Nanobody designs against the carrier domain of Candida glabrata L-2-aminoadipate reductase

Target, the carrier domain of the enzyme's large subunit: SEFNQQEREIRDLWLECLPTKPTSISPEDSFFDLGGHSILATKMIFTVKKQLNVELPLGTIFKYPTIKAFAAEVSRLK

Starting nanobody (VHH): QVQLQESGGGLVQAGGSLRLSCAASGNVYDILRMGWYRQAPGKERELVASIELDGTTKYADSVKGRFTISRDNAKNTVYLQMNSLKPEDTAVYYCAADVVLWEGGRPVYEGPIYYWGQGTQVTVSS

The two are predicted to dock like this:
Amino acid sequence: SEFNQQEREIRDLWLECLPTKPTSISPEDSFFDLGGHSILATKMIFTVKKQLNVELPLGTIFKYPTIKAFAAEVSRLK
Amino acid sequence: QVQLQESGGGLVQAGGSLRLSCAASGNVYDILRMGWYRQAPGKERELVASIELDGTTKYADSVKGRFTISRDNAKNTVYLQMNSLKPEDTAVYYCAADVVLWEGGRPVYEGPIYYWGQGTQVTVSS
């Protein structure tokens, strides 16, 4: 699969966060299908704030659950 | 629909304790953050304490060391233990929550929109 730069950054953060490393990952994969859950979703918001300096609502991943959609929202707010 | 119901307020003498509860009901998938705010007559509503889904807490400086927020995720309920109460703590205390809804068989987030309770009066006499 093809990732742009923001999507690669998000992918790497999600892979560090998720409880089990998937055998493959694409920009269209959902955080929740990859093993994420509500606690990890809110922790990811703090990680994005800390590492990428972008502040997002706590529930943003529920609204934009794929790497592609979430990365686009992060880019929009930079 | 999400509803928040506060309880546990009342009249207490300075130095006393009260425990507030706030229970959430309705089409709640998860509550990402719950908090207590208070408003005294003639003053703006202010944050007292908040707690996130992972247990992370924040407190206003005026209540640190005296108030403790906690949550029971199984009951969708948050608690505020208020010790060493002062007349300055007199206010209406409101519960607020940032919520993921359960709609159409799936989680839906429309936030950051806080749902609010009706408030519970706390009065601390000298």
């Amino acid at each position: 699969s093809e990732f742009n730069q923001q999507e690669r950054e998000i992918r790497d953060l999600w892979l560090e966060c998720l409880p089990t490393k998937p055998t493959s990952i694409s920009p269209e994969d959902s955080f929740f299908d990859l093993g994420g859950h509500s606690i990890l979703a809110t922790k990811m918001i703090f990680t994005v704030k800390k590492q990428l300096n972008v502040e997002l609502p706590l529930g943003t991943i529920f609204k934009y659950p794929t790497i592609k959609a979430f990365a686009a929202e992060v880019s929009r707010l930079k | 629909q999400v509803q928040l119901q506060e309880s546990g307020g009342g009249l207490v003498q300075a130095g006393g304790s009260l425990r507030l509860s706030c229970a959430a009901s309705g089409n709640v998938y998860d509550i990402l953050r719950m908090g207590w705010y208070r408003q005294a007559p003639g003053k703006e509503r202010e944050l007292v304490a908040s707690i996130e889904l992972d247990g992370t807490t924040k407190y206003a400086d005026s209540v640190k060391g005296r108030f403790t927020i906690s949550r029971d995720n199984a009951k969708n309920t948050v608690y505020l233990q208020m010790n060493s109460l002062k007349p300055e703590d007199t206010a209406v205390y409101y519960c607020a929550a940032d919520v993921v809804l359960w709609e159409g068989g799936r989680p839906v987030y429309e936030g950051p929109i806080y749902y609010w309770g009706q408030g519970t009066q706390v009065t601390v006499s000298s």

The target site comprises helical residues Ser38, Ile39, Thr42, Lys43, Phe46, Thr60, Phe62 and Lys63, and loop residues Pro57, Leu58 and Gly59. All three of the nanobody's binding loops (CDRs) reach it. Numbering is sequential along each chain, with no antibody scheme applied.

All structures and binding effects here are computed, not measured. Each design is made from and compared with the incumbent, the best design so far, which is initially the starting nanobody.

Design 1. Mutating Pro107 to Leu in CDR3 sharply decreases predicted affinity. The proline rests against target Phe62, whereas the mutant has no reliable modelled pose. Leucine is also hydrophobic, so the loss may reflect proline's compact shape or its restraint of the backbone.

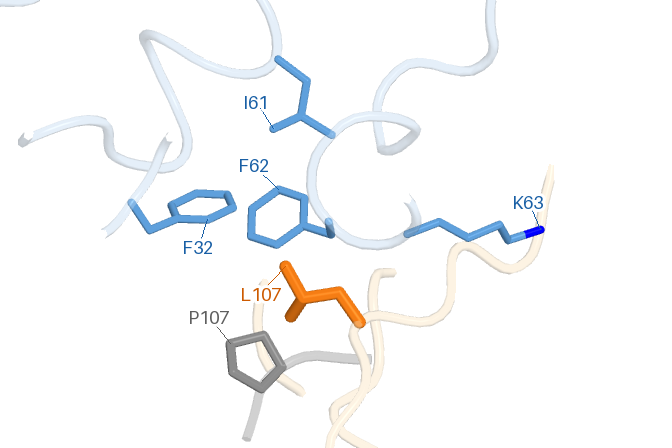
Pro107 to Leu overlaid on the incumbent's pose near target Phe62 and Lys63, with the old side chain gray, the new one orange and target residues blue. Only one of the repeated predictions is pictured each time, with dashes for its possible hydrogen bonds; the description keeps to bonds found in a majority of the models.

Design 2. Asp30 to Arg and Arg33 to Lys in CDR1, with Pro107 to Gly in CDR3, give a much weaker predicted binder. Asp30 hydrogen-bonds to target Ser38, Arg33 lies against target Leu58, and Pro107 meets target Phe62. The variant cannot be placed confidently, and the effects of charge reversal, a shorter side chain and a looser loop cannot be separated.

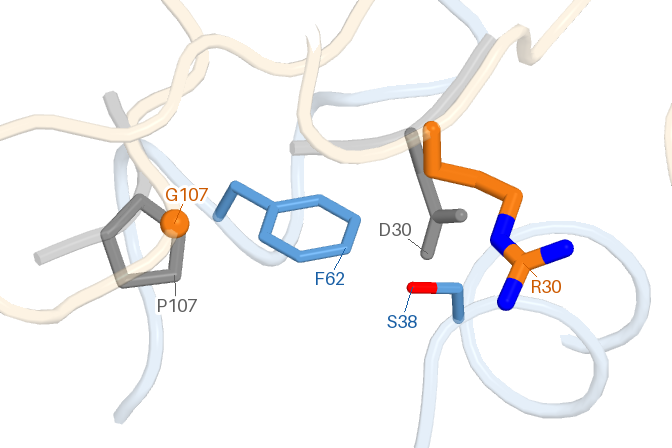
Asp30 to Arg and Pro107 to Gly overlaid on the incumbent's pose, with target Ser38 and Phe62.

Design 3. With Pro112 to Asp in CDR3, predicted affinity is about unchanged. The contact with target Pro57 goes and the pose shifts. Binder Leu32 and Arg33 leave target Leu58, and binder Leu53 leaves target Ile39. In possible compensation, Leu32 reaches target Gly59 and Phe62, and binder Asp54 meets Leu58. The incumbent stays.

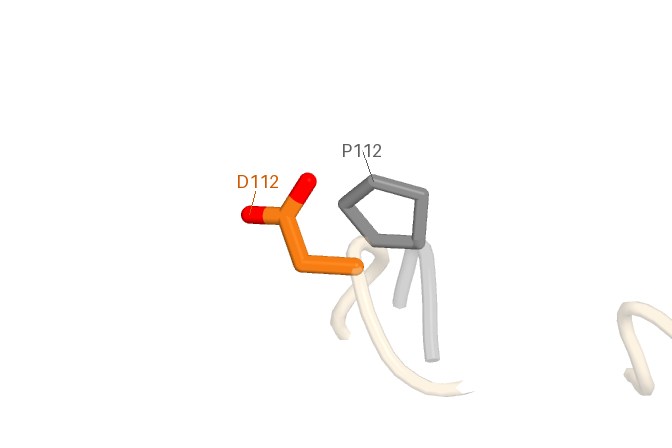
Pro112 to Asp, with the old binder overlaid on the new pose and no target residue near enough to draw.

Design 4. Changing Leu32 to Trp in CDR1 is expected to make a far weaker binder. The leucine sits against target Thr42 and Leu58, and the bulky indole may not fit there, although the new pose is too uncertain to show this.

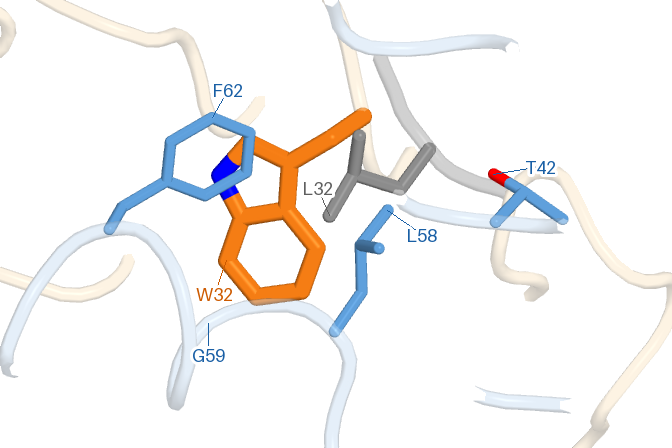
Leu32 to Trp with target Thr42, Leu58, Gly59 and Phe62.

Design 5. The CDR3 mutation Tyr109 to Leu causes a large drop in predicted affinity. Tyrosine covers target Pro57 and Gly59, and leucine yields no dependable pose. A flat ring plausibly suits proline and the exposed backbone at glycine better than a branched chain does.

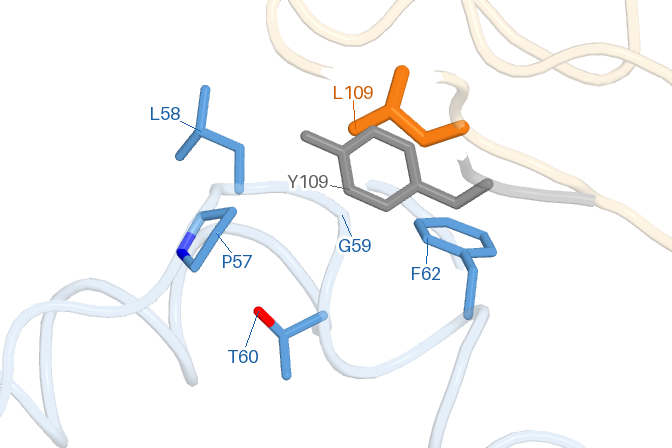
Tyr109 to Leu beside the target stretch from Pro57 to Thr60, and Phe62.

Design 6. A nanobody carrying Leu32 to Tyr in CDR1 is predicted to bind much more weakly. No trustworthy arrangement replaces leucine's packing on target Thr42 and Leu58. As with tryptophan, a rigid ring may be the wrong shape.

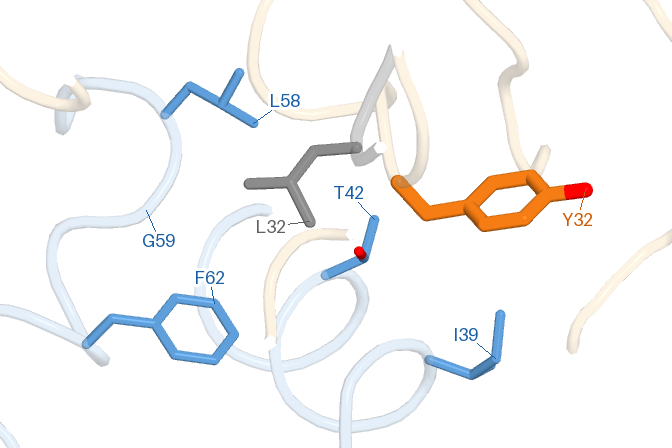
Leu32 to Tyr with target Ile39, Thr42, Leu58, Gly59 and Phe62.

Design 7. Asp98 to Glu, Pro107 to Leu and Tyr109 to Asp, all in CDR3, lower predicted affinity steeply. The original residues respectively graze target Leu58, meet Phe62, and cover Pro57 and Gly59. The variant's placement is uncertain. Pro107 to Leu is damaging alone, so little can be inferred about the other mutations.

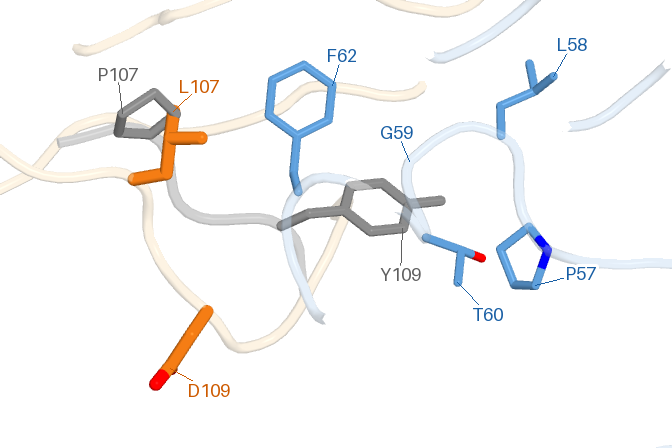
Tyr109 to Asp and Pro107 to Leu overlaid on the incumbent's pose, with target Pro57, Gly59 and Phe62.

Design 8. Leu32 to Ile in CDR1 gives what is expected to be a much weaker binder. The fit against target Thr42 and Leu58 gives way to an unreliable pose. Isoleucine matches leucine in size but branches nearer the backbone, suggesting that this position needs a particular shape as well as hydrophobicity.

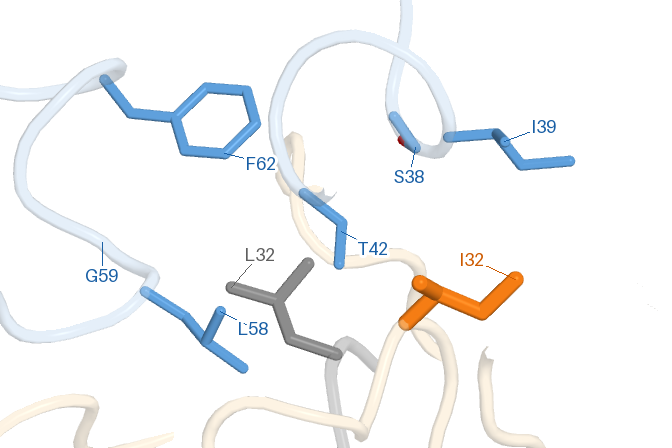
Leu32 to Ile with target residues including Thr42, Leu58 and Phe62.

Design 9. Combining Asp30 to Lys in CDR1, Glu52 to Met in CDR2 and Tyr109 to Thr in CDR3 greatly decreases predicted affinity. These mutations replace the residues facing target Ser38, Phe46 and the Pro57 loop, and no confident pose emerges. Loss of the Tyr109 ring could suffice, as design 5 suggests, but no mutation is isolated here.

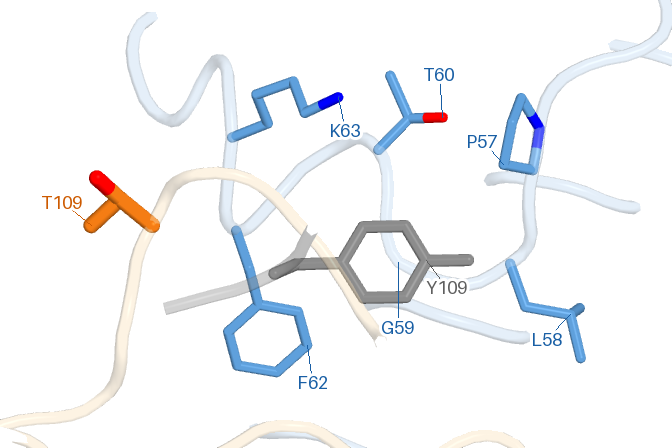
Tyr109 to Thr overlaid on the incumbent's pose, with target Pro57 to Thr60, Phe62 and Lys63.

Design 10. With Tyr29 to Phe in CDR1, plus Trp102 to Tyr and Pro112 to Asp in CDR3, the nanobody is predicted to bind far more weakly. Tyr29 touches target Phe62 and Pro112 touches target Pro57, while Trp102 has no stable contact. The variant's pose is unresolved. Pro112 to Asp is tolerated alone, which points to the aromatic swaps or the combination.

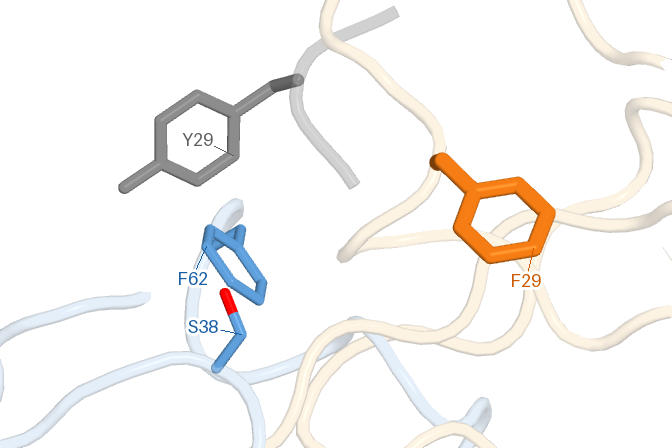
Tyr29 to Phe overlaid on the incumbent's pose, with target Ser38 and Phe62.

Design 11. Leu32 to Phe in CDR1 joins Gly111 to Leu and Pro112 to Ile in CDR3, and predicted affinity falls substantially. In the incumbent, Leu32 meets target Thr42 and Leu58, Gly111 brushes target Lys63, and Pro112 meets target Pro57. No reliable pose is found. The result fits the other Leu32 replacements, though the CDR3 mutations may contribute.

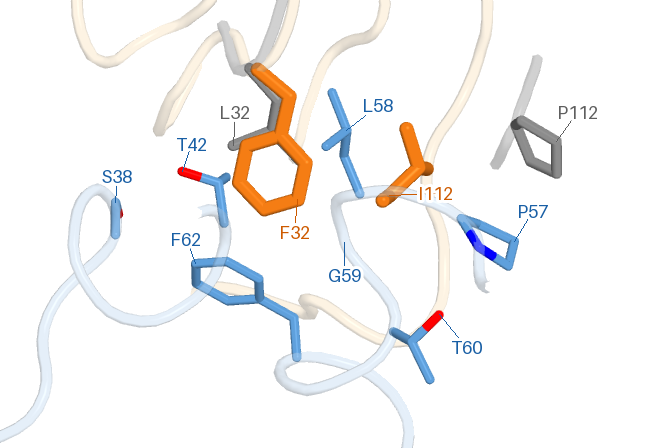
Leu32 to Phe and Pro112 to Ile overlaid on the incumbent's pose, with target residues including Thr42, Pro57 and Leu58.

Design 12. Glu52 to Tyr and Lys58 to Glu in CDR2, with Val108 to Tyr in CDR3, greatly increase predicted affinity. Glu52 touches target Phe46, whereas Tyr52 reaches both Phe46 and target Leu58, and binder Asp54 gains contact with target Ile39. An aromatic ring plausibly suits this hydrophobic patch better than a carboxylate. Binder positions 58 and 108 make no stable contact before or after, but indirect effects are possible, so Tyr52 cannot take sole credit. All three mutations enter the new incumbent.

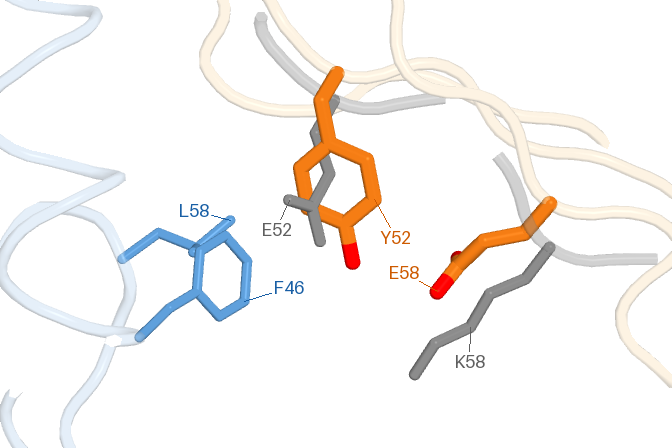
Glu52 to Tyr and Lys58 to Glu in the binder, with target Phe46 and Leu58.

Design 13. Pro112 to Asp in CDR3, made on this new background, leaves predicted affinity essentially level. Aspartate only skims target Pro57, where proline sits against it. As in design 3, that packing appears dispensable. The incumbent keeps Pro112.

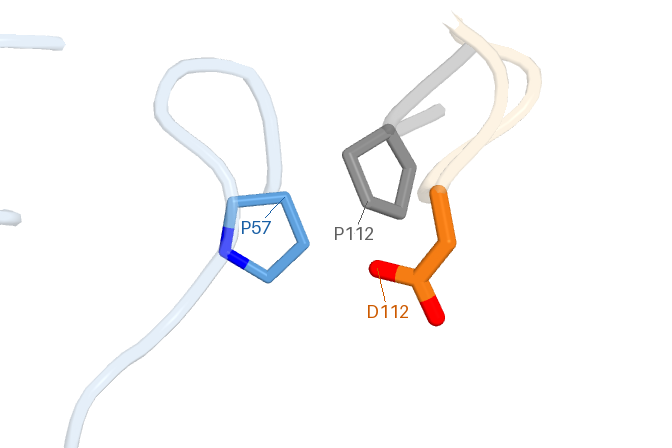
Pro112 to Asp with target Pro57.

Design 14. The mutant with Leu53 to Ile in CDR2 is predicted to bind more tightly. Isoleucine keeps leucine's contacts with target Ser38 and Ile39 and adds Thr42, while binder Asp54 loses its contact with Ile39. Branching near the backbone probably fits this helical surface better. This design becomes the incumbent.

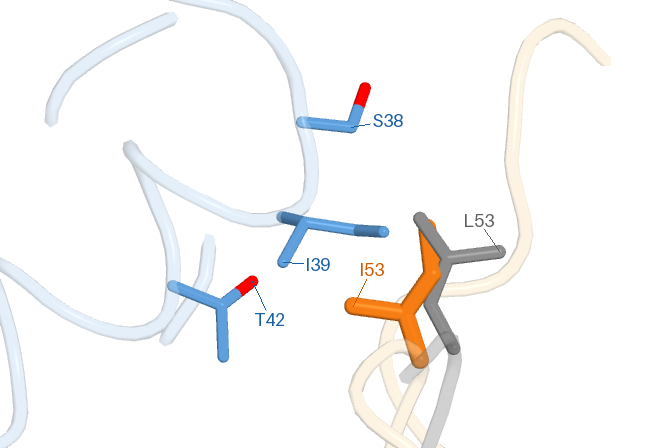
Leu53 to Ile with target Ser38, Ile39 and Thr42.

Design 15. After Tyr29 to Ser in CDR1, predicted affinity is far lower. Serine loses the ring's contact with target Phe62, and binder Tyr109 and Pro112 lose theirs with target Pro57. Binder Leu32, Tyr52 and Thr56 gain contacts with target Phe62, Thr42 and Phe46, respectively, apparently without making up the loss. Tyr29 may therefore help seat the wider interface.

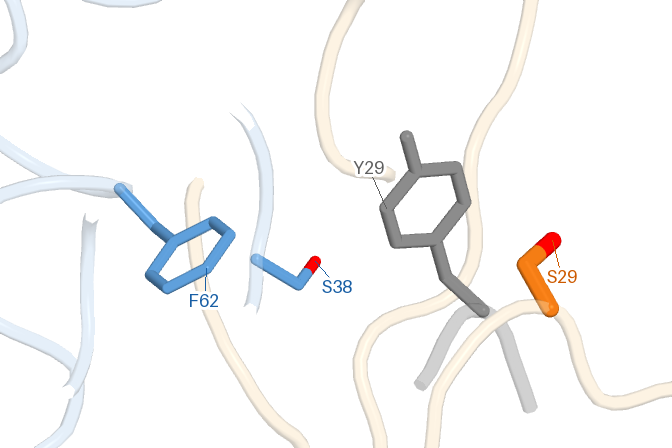
Tyr29 to Ser with target Ser38 and Phe62.

Design 16. Asp98 to Ile in CDR3 produces a much weaker predicted binder. Aspartate only grazes target Leu58; isoleucine makes no stable contact, and the pose shifts. So slight a contact does not explain the loss, and Asp98 may instead support the loop's conformation.

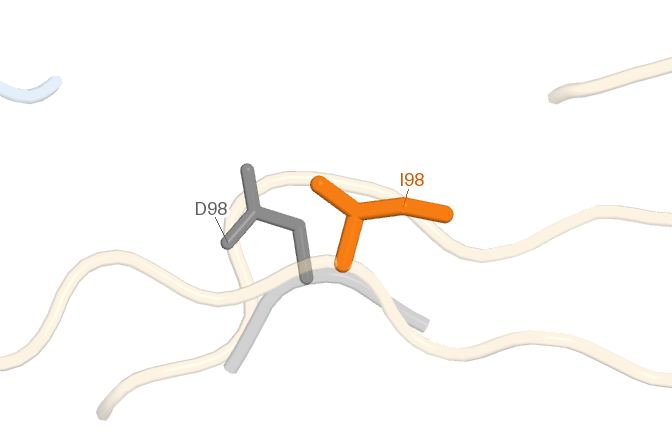
Asp98 to Ile, with the old binder overlaid on the new pose and no target residue near enough to draw.

The best design overall is design 14, carrying Glu52 to Tyr, Leu53 to Ile, Lys58 to Glu and Val108 to Tyr. Its interface is modelled with confidence, and it is expected to be a far stronger binder than the starting nanobody.

Final sequence: QVQLQESGGGLVQAGGSLRLSCAASGNVYDILRMGWYRQAPGKERELVASIYIDGTTEYADSVKGRFTISRDNAKNTVYLQMNSLKPEDTAVYYCAADVVLWEGGRPYYEGPIYYWGQGTQVTVSS

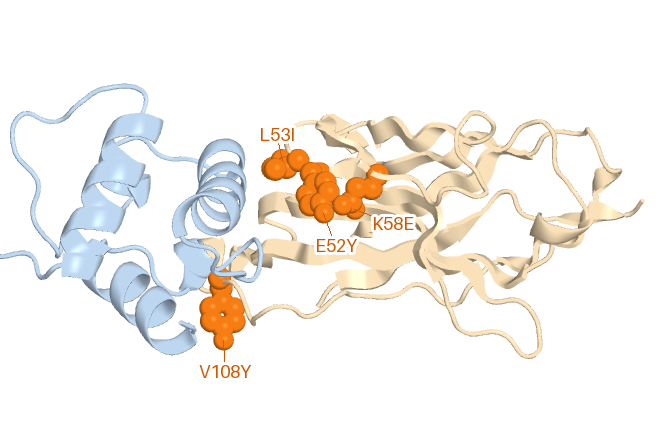
The final complex, with the target pale blue, the binder pale orange and the side chains that differ from the start as orange spheres.

Against this target, the predictions favor closely fitted, largely hydrophobic packing. In CDR2, they favor Ile53 against target Ser38, Ile39 and Thr42, and Tyr52 across target Phe46 and Leu58, although Tyr52 is tested only alongside binder Glu58 and Tyr108. Target Phe62 is best served by the ring of Tyr29 and by Pro107, with Val100 also in contact. Target Pro57 and Gly59 appear to need the flat face of Tyr109, and target Leu58 the particular shape of Leu32.

The final model also retains the hydrogen bond from binder Asp30 to target Ser38, has Arg33 against target Leu58, and places Asp54 against target Lys43, though none of these binder residues is tested alone. Position 112 tolerates aspartate without predicted gain. The predictions argue against aromatic residues or isoleucine at binder position 32, removing the rings at 29, 107 or 109, and replacing Asp98 with a hydrophobic residue merely because it makes little contact.